The target was the molybdopterin synthase sulfur carrier subunit, a bacterial protein, and the binder was a nanobody.

Target sequence: MIVEVRYFAVLRERAGLAAESVETAVGTAAELYDELAARHAFDLPRTLLRVAVNEEFADWSHRLSPGDRIVFIPPVAGG

Starting nanobody, numbered sequentially along the chain shown: QVQLQESGGGLVQAGGSLRLSCAVSGIAASAYIVIWYRQAPGKQRELVAIIFDDGLRLMADSAKGRFTISRDNTKNTVYLQMDNLKPEDTAVYYCNALRITTHYWGQGTQVTVSS

Predicted starting complex, target first:
Amino acid sequence: MIVEVRYFAVLRERAGLAAESVETAVGTAAELYDELAARHAFDLPRTLLRVAVNEEFADWSHRLSPGDRIVFIPPVAGG
Amino acid sequence: QVQLQESGGGLVQAGGSLRLSCAVSGIAASAYIVIWYRQAPGKQRELVAIIFDDGLRLMADSAKGRFTISRDNTKNTVYLQMDNLKPEDTAVYYCNALRITTHYWGQGTQVTVSS
């Protein structure tokens, strides 16, 4: 399936791009993050991040649907 | 020097409205995410809303339908419009700007909602 991913802050810096269309076989937002973290060498565990799907906060267990718009929200609990 | 200045807080009766402003200086417009937090006495700080540098907005469940976040890049200012306020909205409200990994904080503005 194809989903749309947007990157911000440190994740955008690491990926080197603001957005991408991702063809994936994984079923959840958590699995998608793990796949993309391996691809872009993100070194941030999911416990430091949040996820949004289609402009709403979501759980990491969210089941992906074709055309989902995914945002990984960088660490928001700062110093 | 990066500075954030909140304004617009105050005392309001339940059902009323306030508009908070976060004026940002020292960072170019659209180079940072803005997060509104609030902290009530004796509670942990909680996220209220995010506005991203491309205009995407996310609202916490507690704020959906009542609060609206917006930004004016020509004034380098972010707004939190708060409608239908309830006593449980009483808190110090903080804006935070995130650039890459660095967070910049405002001083906070007190919002007090009386019943």
């Amino acid at each position: 399936m194809i989903v749309e991913v947007r990157y911000f802050a440190v994740l955008r810096e690491r990926a080197g791009l603001a957005a991408e269309s991702v063809e994936t076989a994984v079923g959840t937002a958590a699995e998608l993050y793990d796949e993309l973290a391996a691809r872009h060498a993100f070194d941030l565990p999911r416990t430091l991040l949040r996820v949004a799907v289609n402009e709403e906060f979501a759980d990491w267990s969210h089941r992906l649907s074709p055309g989902d718009r995914i945002v990984f929200i960088p660490p928001v609990a700062g110093g | 020097q990066v500075q954030l200045q909140e304004s617009g807080g105050g005392l309001v009766q339940a059902g009323g409205s306030l508009r908070l402003s976060c004026a940002v200086s020292g960072i170019a417009a659209s180079a940072y995410i803005v997060i509104w937090y609030r902290q009530a006495p004796g509670k942990q700080r909680e996220l209220v809303a995010i506005i991203f540098d491309d205009g995407l907005r996310l609202m916490a469940d507690s704020a959906k339908g009542r609060f609206t976040i917006s930004r004016d890049n020509t004034k380098n200012t972010v707004y939190l419009q708060m409608d239908n306020l309830k006593p449980e909205d009483t808190a110090v409200y903080y804006c935070n700007a995130l650039r890459i990994t660095t967070h910049y904080w405002g001083q906070g503005t007190q919002v007090t909602v009386s019943s």

Structures and outcomes alike were computed, not measured; the effects described here are likely, but remain unverified predictions.

The first variant carried F52L, in CDR2 of the nanobody. In the parent sequence, F52 packed against two target residues, F8 in a loop and V71 in a strand. The mutation was predicted to be damaging, so F52 was kept. L52 still reached F8 but no longer V71, and the neighbouring binder residue L56 also lost its contact with F8. New contacts from D53 to F8 and from W105 to the target's G78 did not offset this in the prediction. A likely reason is that leucine, smaller and not aromatic, filled the space between F8 and V71 less completely.

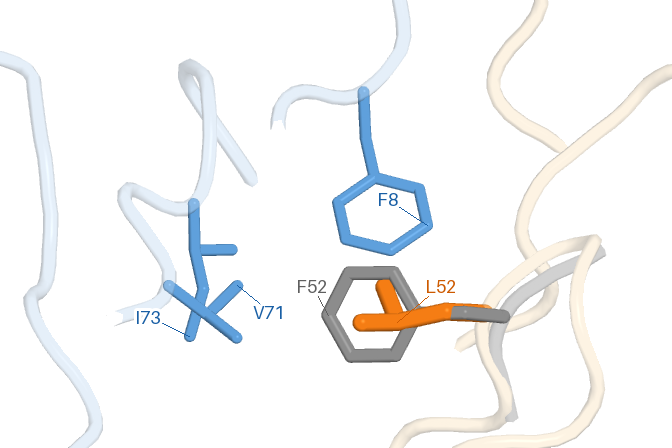
Close-up of F52L, with the old side chain in gray, the new one in orange and the target's F8, V71 and I73 in blue. Only one of the repeated predictions is pictured each time, with dashes for its possible hydrogen bonds; the discussion ignores those that don't recur across predictions.

The next variant carried I50V, also in CDR2, where I50 packed against the target's F57. This mutation, too, was predicted to be damaging, and the parent sequence stayed unchanged. V50 only just reached F57, while L58 of the binder lost its contact with the target's E56. Valine is one methylene shorter than isoleucine, which probably left the aromatic ring of F57 less well covered.

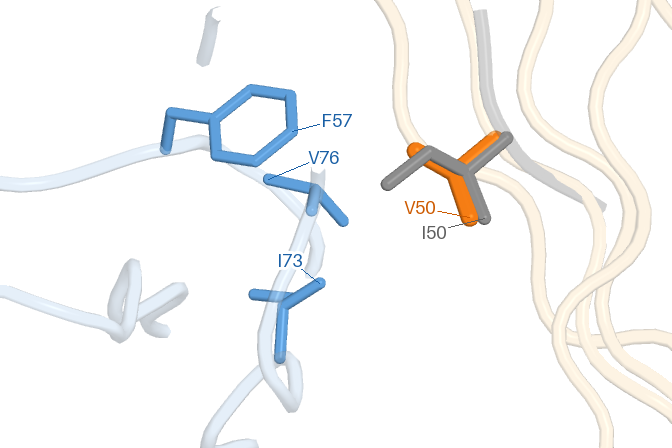
Close-up of I50V, with the target's F57, I73 and V76.

D53R then reversed a charge in CDR2. D53 had formed a salt bridge with R12, a helical residue of the target. The variant was predicted to be strongly damaging and was not carried forward. The model did not settle on a reliable placement for it, so its contacts cannot be read. The charges themselves suggest a reason: an arginine here would face the target's R12 with repulsion where there had been attraction.

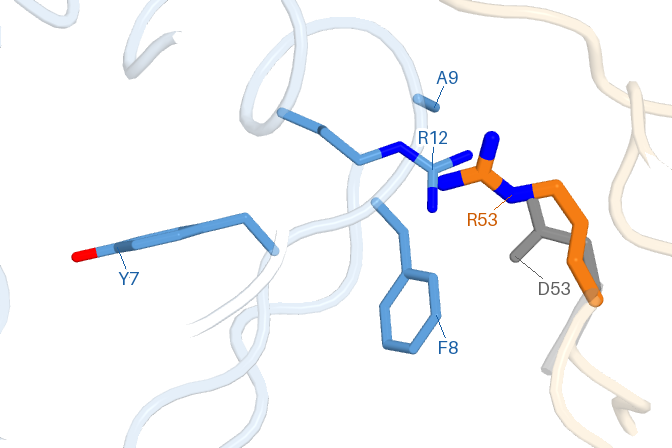
Close-up of D53R, laid onto the pose of the earlier design, with the target's Y7, F8, A9 and R12.

R57I exchanged a charged CDR2 side chain for a greasy one. R57 had made only marginal contact with E55 in a loop of the target. The mutation was predicted to be tolerated, with no clear change in either direction, and the parent sequence was retained. I57 remained at the same marginal distance from E55. The side chain at this position probably contributes little, since neither residue engaged the target closely.

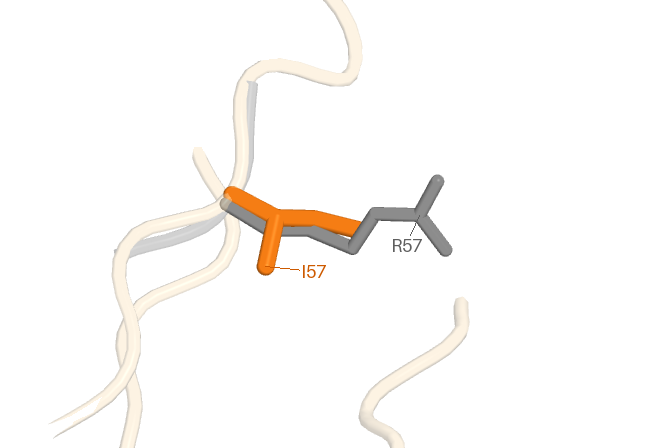
Close-up of R57I, where no target residue lies close enough to be drawn.

At position 52, F52Y was tested next. It kept the aromatic ring that packed against F8 and V71 but added a hydroxyl group. The variant was predicted to be strongly damaging, and F52 stayed. No dependable pose was obtained, so the contacts offer no explanation. One plausible cause is the cost of placing a polar hydroxyl in surroundings that are largely nonpolar.

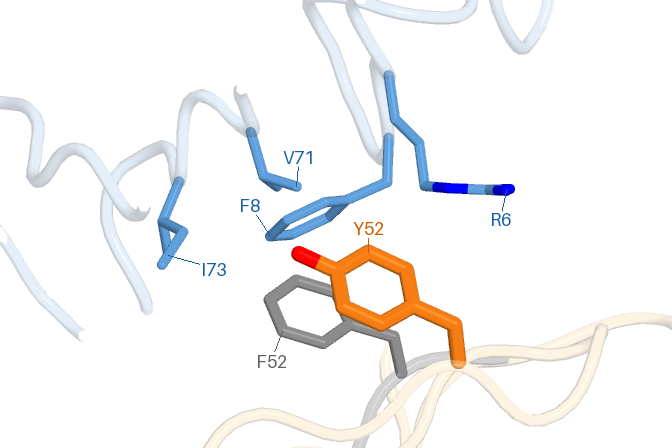
Close-up of F52Y, with the target's R6, F8, V71 and I73.

F52Q replaced the same ring with a polar, uncharged amide side chain, again at the contact with F8 and V71. It was predicted to be strongly damaging, and the parent sequence was kept. The complex was once more modelled without a trustworthy placement. Glutamine lacks the aromatic, nonpolar surface that phenylalanine offered to F8 and V71, which may account for the result.

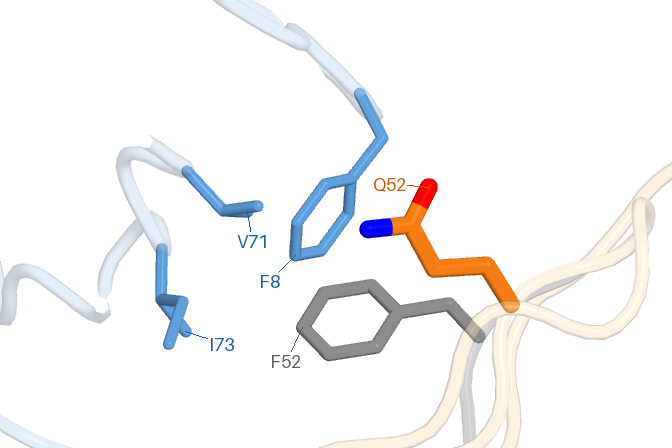
Close-up of F52Q, with the target's F8, V71 and I73.

L98T moved the changes to CDR3. L98 had packed against A9 and P74, both in loops of the target. The mutation was predicted to be strongly damaging and was rejected. T98 held no lasting contact with the target, and the disturbance spread: F52 lost V71, and I100 lost its packing on V10. R45 of the binder gained a side-chain hydrogen bond to the backbone of G78, evidently too little to compensate in the prediction. Threonine is smaller and more polar than leucine, so it was probably a poor match for the nonpolar surface of A9 and P74.

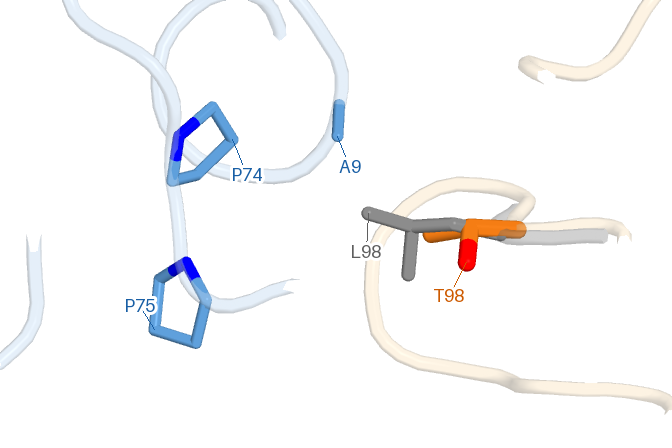
Close-up of L98T, with the target's A9, P74 and P75.

D53E returned to the CDR2 position that had formed a salt bridge with the target's R12. It kept the negative charge and lengthened the side chain by one methylene. This mutation was predicted to be advantageous, and E53 became part of the parent sequence. E53 retained the salt bridge with R12, packed against both F8 and R12, and made a side-chain hydrogen bond to the backbone of A9. Elsewhere, I33 in CDR1 gained a contact with P74. The extra length probably let the acid engage more of the target without giving up its charge.

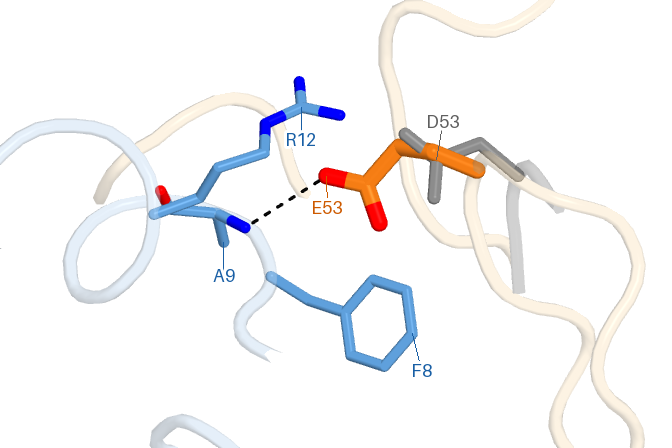
Close-up of D53E, with the target's F8, A9 and R12.

E53L was then made in this new parent sequence, replacing the acid that contacted F8, A9 and R12 with a nonpolar side chain. It was predicted to be strongly damaging, and E53 was kept. L53 came only marginally close to F8 and R12, with the salt bridge and the hydrogen bond both gone. I33 lost its contact with P74, although L56 gained one with V71. Leucine cannot pair with the positive charge of R12, which is the likeliest reason for the decline.

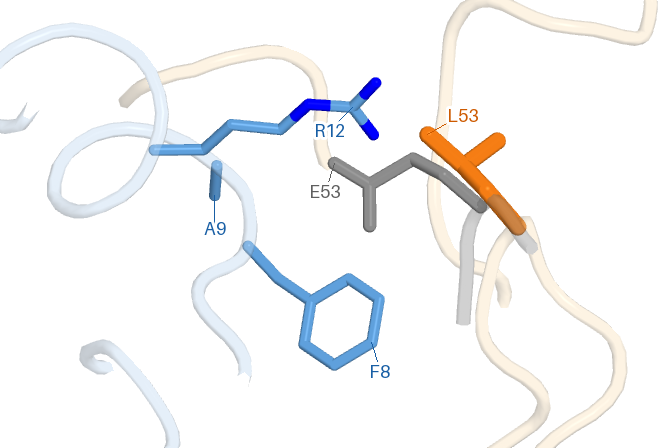
Close-up of E53L, with the target's F8, A9 and R12.

F52V placed a small branched side chain where F52 packed against F8 and V71. The variant was predicted to be strongly damaging and was discarded. V52 kept F8 but lost V71. L56 shifted in the opposite sense, gaining V71 and losing F8. Valine is much smaller than phenylalanine, so the nonpolar surface it could bury was probably insufficient, even with a neighbour reaching V71.

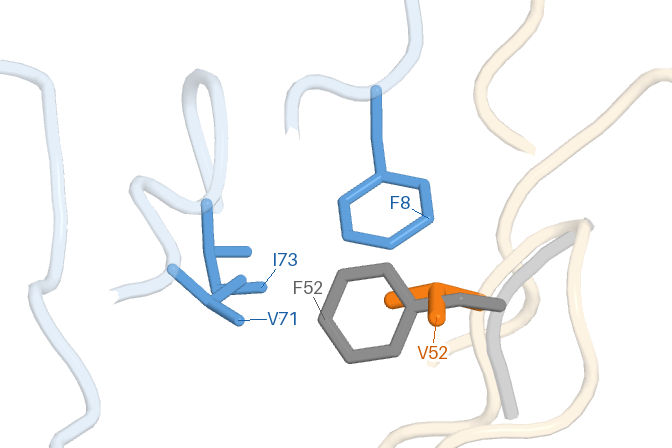
Close-up of F52V, with the target's F8, V71 and I73.

E53T replaced the acid at position 53 with a short, polar but uncharged side chain. The mutation was predicted to be damaging, though not as severely as the leucine at this site, and the parent sequence did not change. T53 made only slight contact with F8 and R12, and I33 again lost P74. Threonine is polar, but it has neither the charge to pair with R12 nor the length of glutamate, which fits the loss.

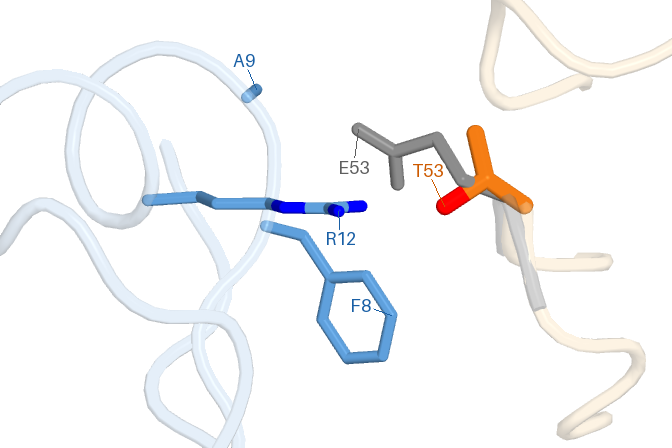
Close-up of E53T, with the target's F8, A9 and R12.

H103N altered CDR3, where the side chain of H103 formed a hydrogen bond to the backbone of P75 and packed against V76. The variant was predicted to be strongly damaging, and H103 was retained. N103 instead made its hydrogen bond to the backbone of A77 and packed against that residue. Y37 gained packing on V76, and I50 gained a contact with I73. Because a hydrogen bond was still present and other contacts were added, the contacts do not fully explain the size of the effect. The loss of the aromatic ring beside V76 may have contributed.

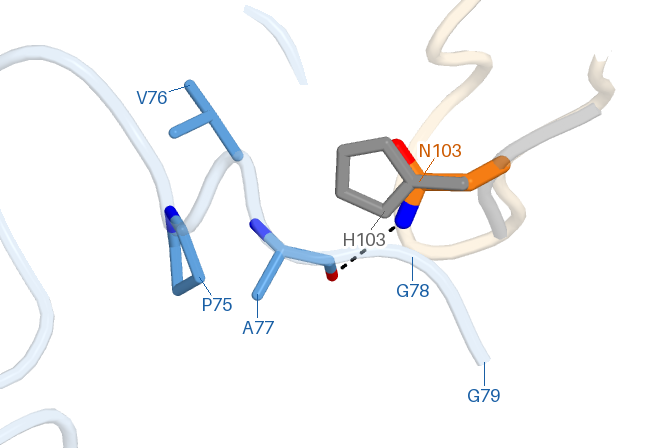
Close-up of H103N, with the target's P75, V76, A77, G78 and G79.

L58Y changed a CDR2 residue with broad contacts: L58 packed against A52, E55, E56, F57 and I73 of the target. The mutation was predicted to be strongly damaging, and L58 remained. No pose could be assigned with confidence, so its new contacts are unknown. Tyrosine is bulkier than leucine and carries a polar hydroxyl, and may not have fitted a space that leucine had filled closely.

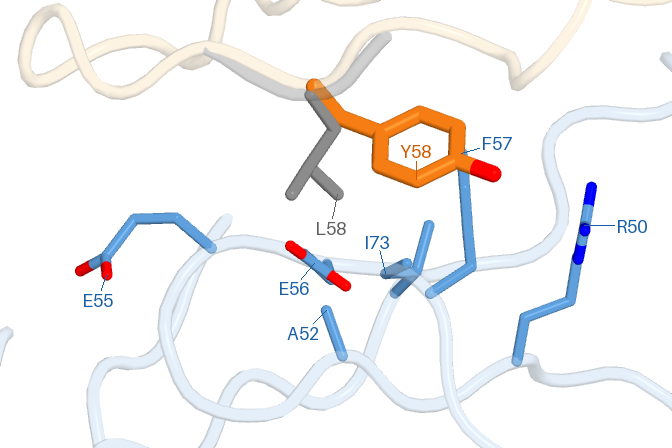
Close-up of L58Y, laid onto the pose of the earlier design, with the target's R50, A52, E55, E56, F57 and I73.

F52L was examined again, now beside E53 rather than D53, with F52 still packed against F8 and V71. It was predicted to be damaging in this background as well, and F52 was kept. L52 contacted F8 but not V71, and L56 again lost F8. The agreement between the two backgrounds suggests that the smaller, non-aromatic side chain was at a disadvantage whichever acid stood next to it.

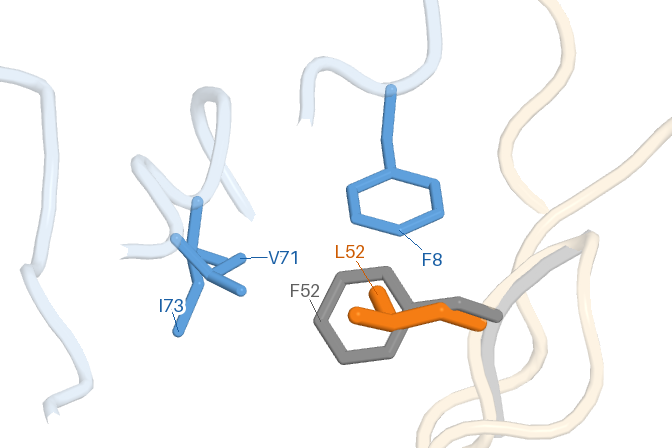
Close-up of F52L beside E53, with the target's F8, V71 and I73.

I33M altered CDR1, where I33 packed against F8 and P74. The mutation was predicted to be advantageous, and M33 entered the parent sequence alongside E53. M33 packed against P74 but no longer against F8, so the listed contacts do not explain the gain. Methionine is nonpolar like isoleucine but longer and more flexible, and it may simply have settled more comfortably against the proline.

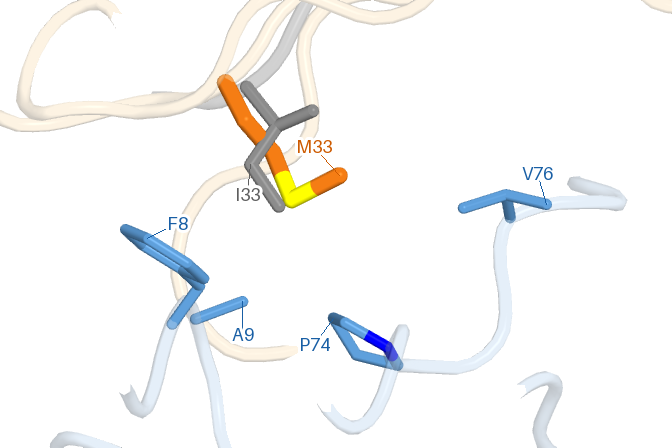
Close-up of I33M, with the target's F8, A9, P74 and V76.

F52Y was also examined again, this time with both E53 and M33 present. F52 packed against F8 and V71, as before. The variant was predicted to be strongly damaging, and the parent sequence stood. Here Y52 was placed and kept both of those contacts, while L56 lost E55 and I100 lost E13. Lost packing at position 52 therefore cannot be the explanation; the added hydroxyl in a mostly nonpolar setting remains a reasonable suspect.

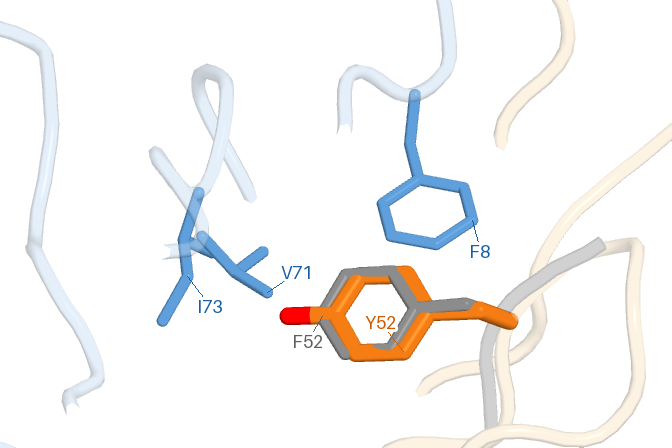
Close-up of F52Y beside E53 and M33, with the target's F8, V71 and I73.

The best design overall was therefore the starting nanobody with D53E and I33M, predicted to be better than the starting sequence.

Final nanobody: QVQLQESGGGLVQAGGSLRLSCAVSGIAASAYMVIWYRQAPGKQRELVAIIFEDGLRLMADSAKGRFTISRDNTKNTVYLQMDNLKPEDTAVYYCNALRITTHYWGQGTQVTVSS

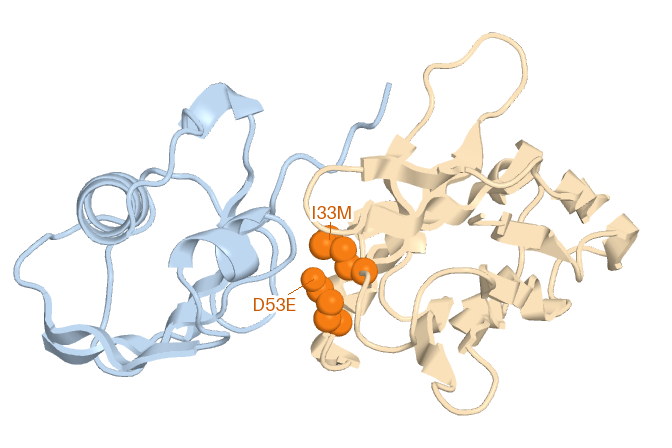
The whole final complex, with the target in pale blue, the binder in pale orange and the side chains that differ from the start shown as orange spheres.

Taken together, the predictions favor a binder that offers this target a nonpolar core flanked by well-placed charges. Position 52 calls for phenylalanine against F8 and V71: leucine, valine, glutamine and tyrosine were all predicted to be damaging, so both lost size and added polarity should be avoided. Larger nonpolar side chains are also favored at position 50, facing F57, and at position 98, facing A9 and P74. L58, in its broad contact with the strand and loop residues around F57, should not be exchanged for tyrosine.

Position 53 needs a negative charge near R12, and glutamate was favored over aspartate. Arginine, leucine and threonine were all predicted to be damaging there. The salt bridge itself should be read with some caution, because in the final model E53 kept F8 and the backbone of A9 but was no longer seen paired with R12. At position 33 methionine was favored over isoleucine, for reasons the contacts leave open. H103 is best kept for its contacts with P75 and V76, while position 57 appears free to vary, at least between arginine and isoleucine.

Other contacts in the final model were never tested by mutation: D54 with R6, K64 with E56, and I100 with V10 and E13. Their charges and nonpolar surfaces match the target sensibly, which makes them reasonable to preserve, but their importance remains an assumption.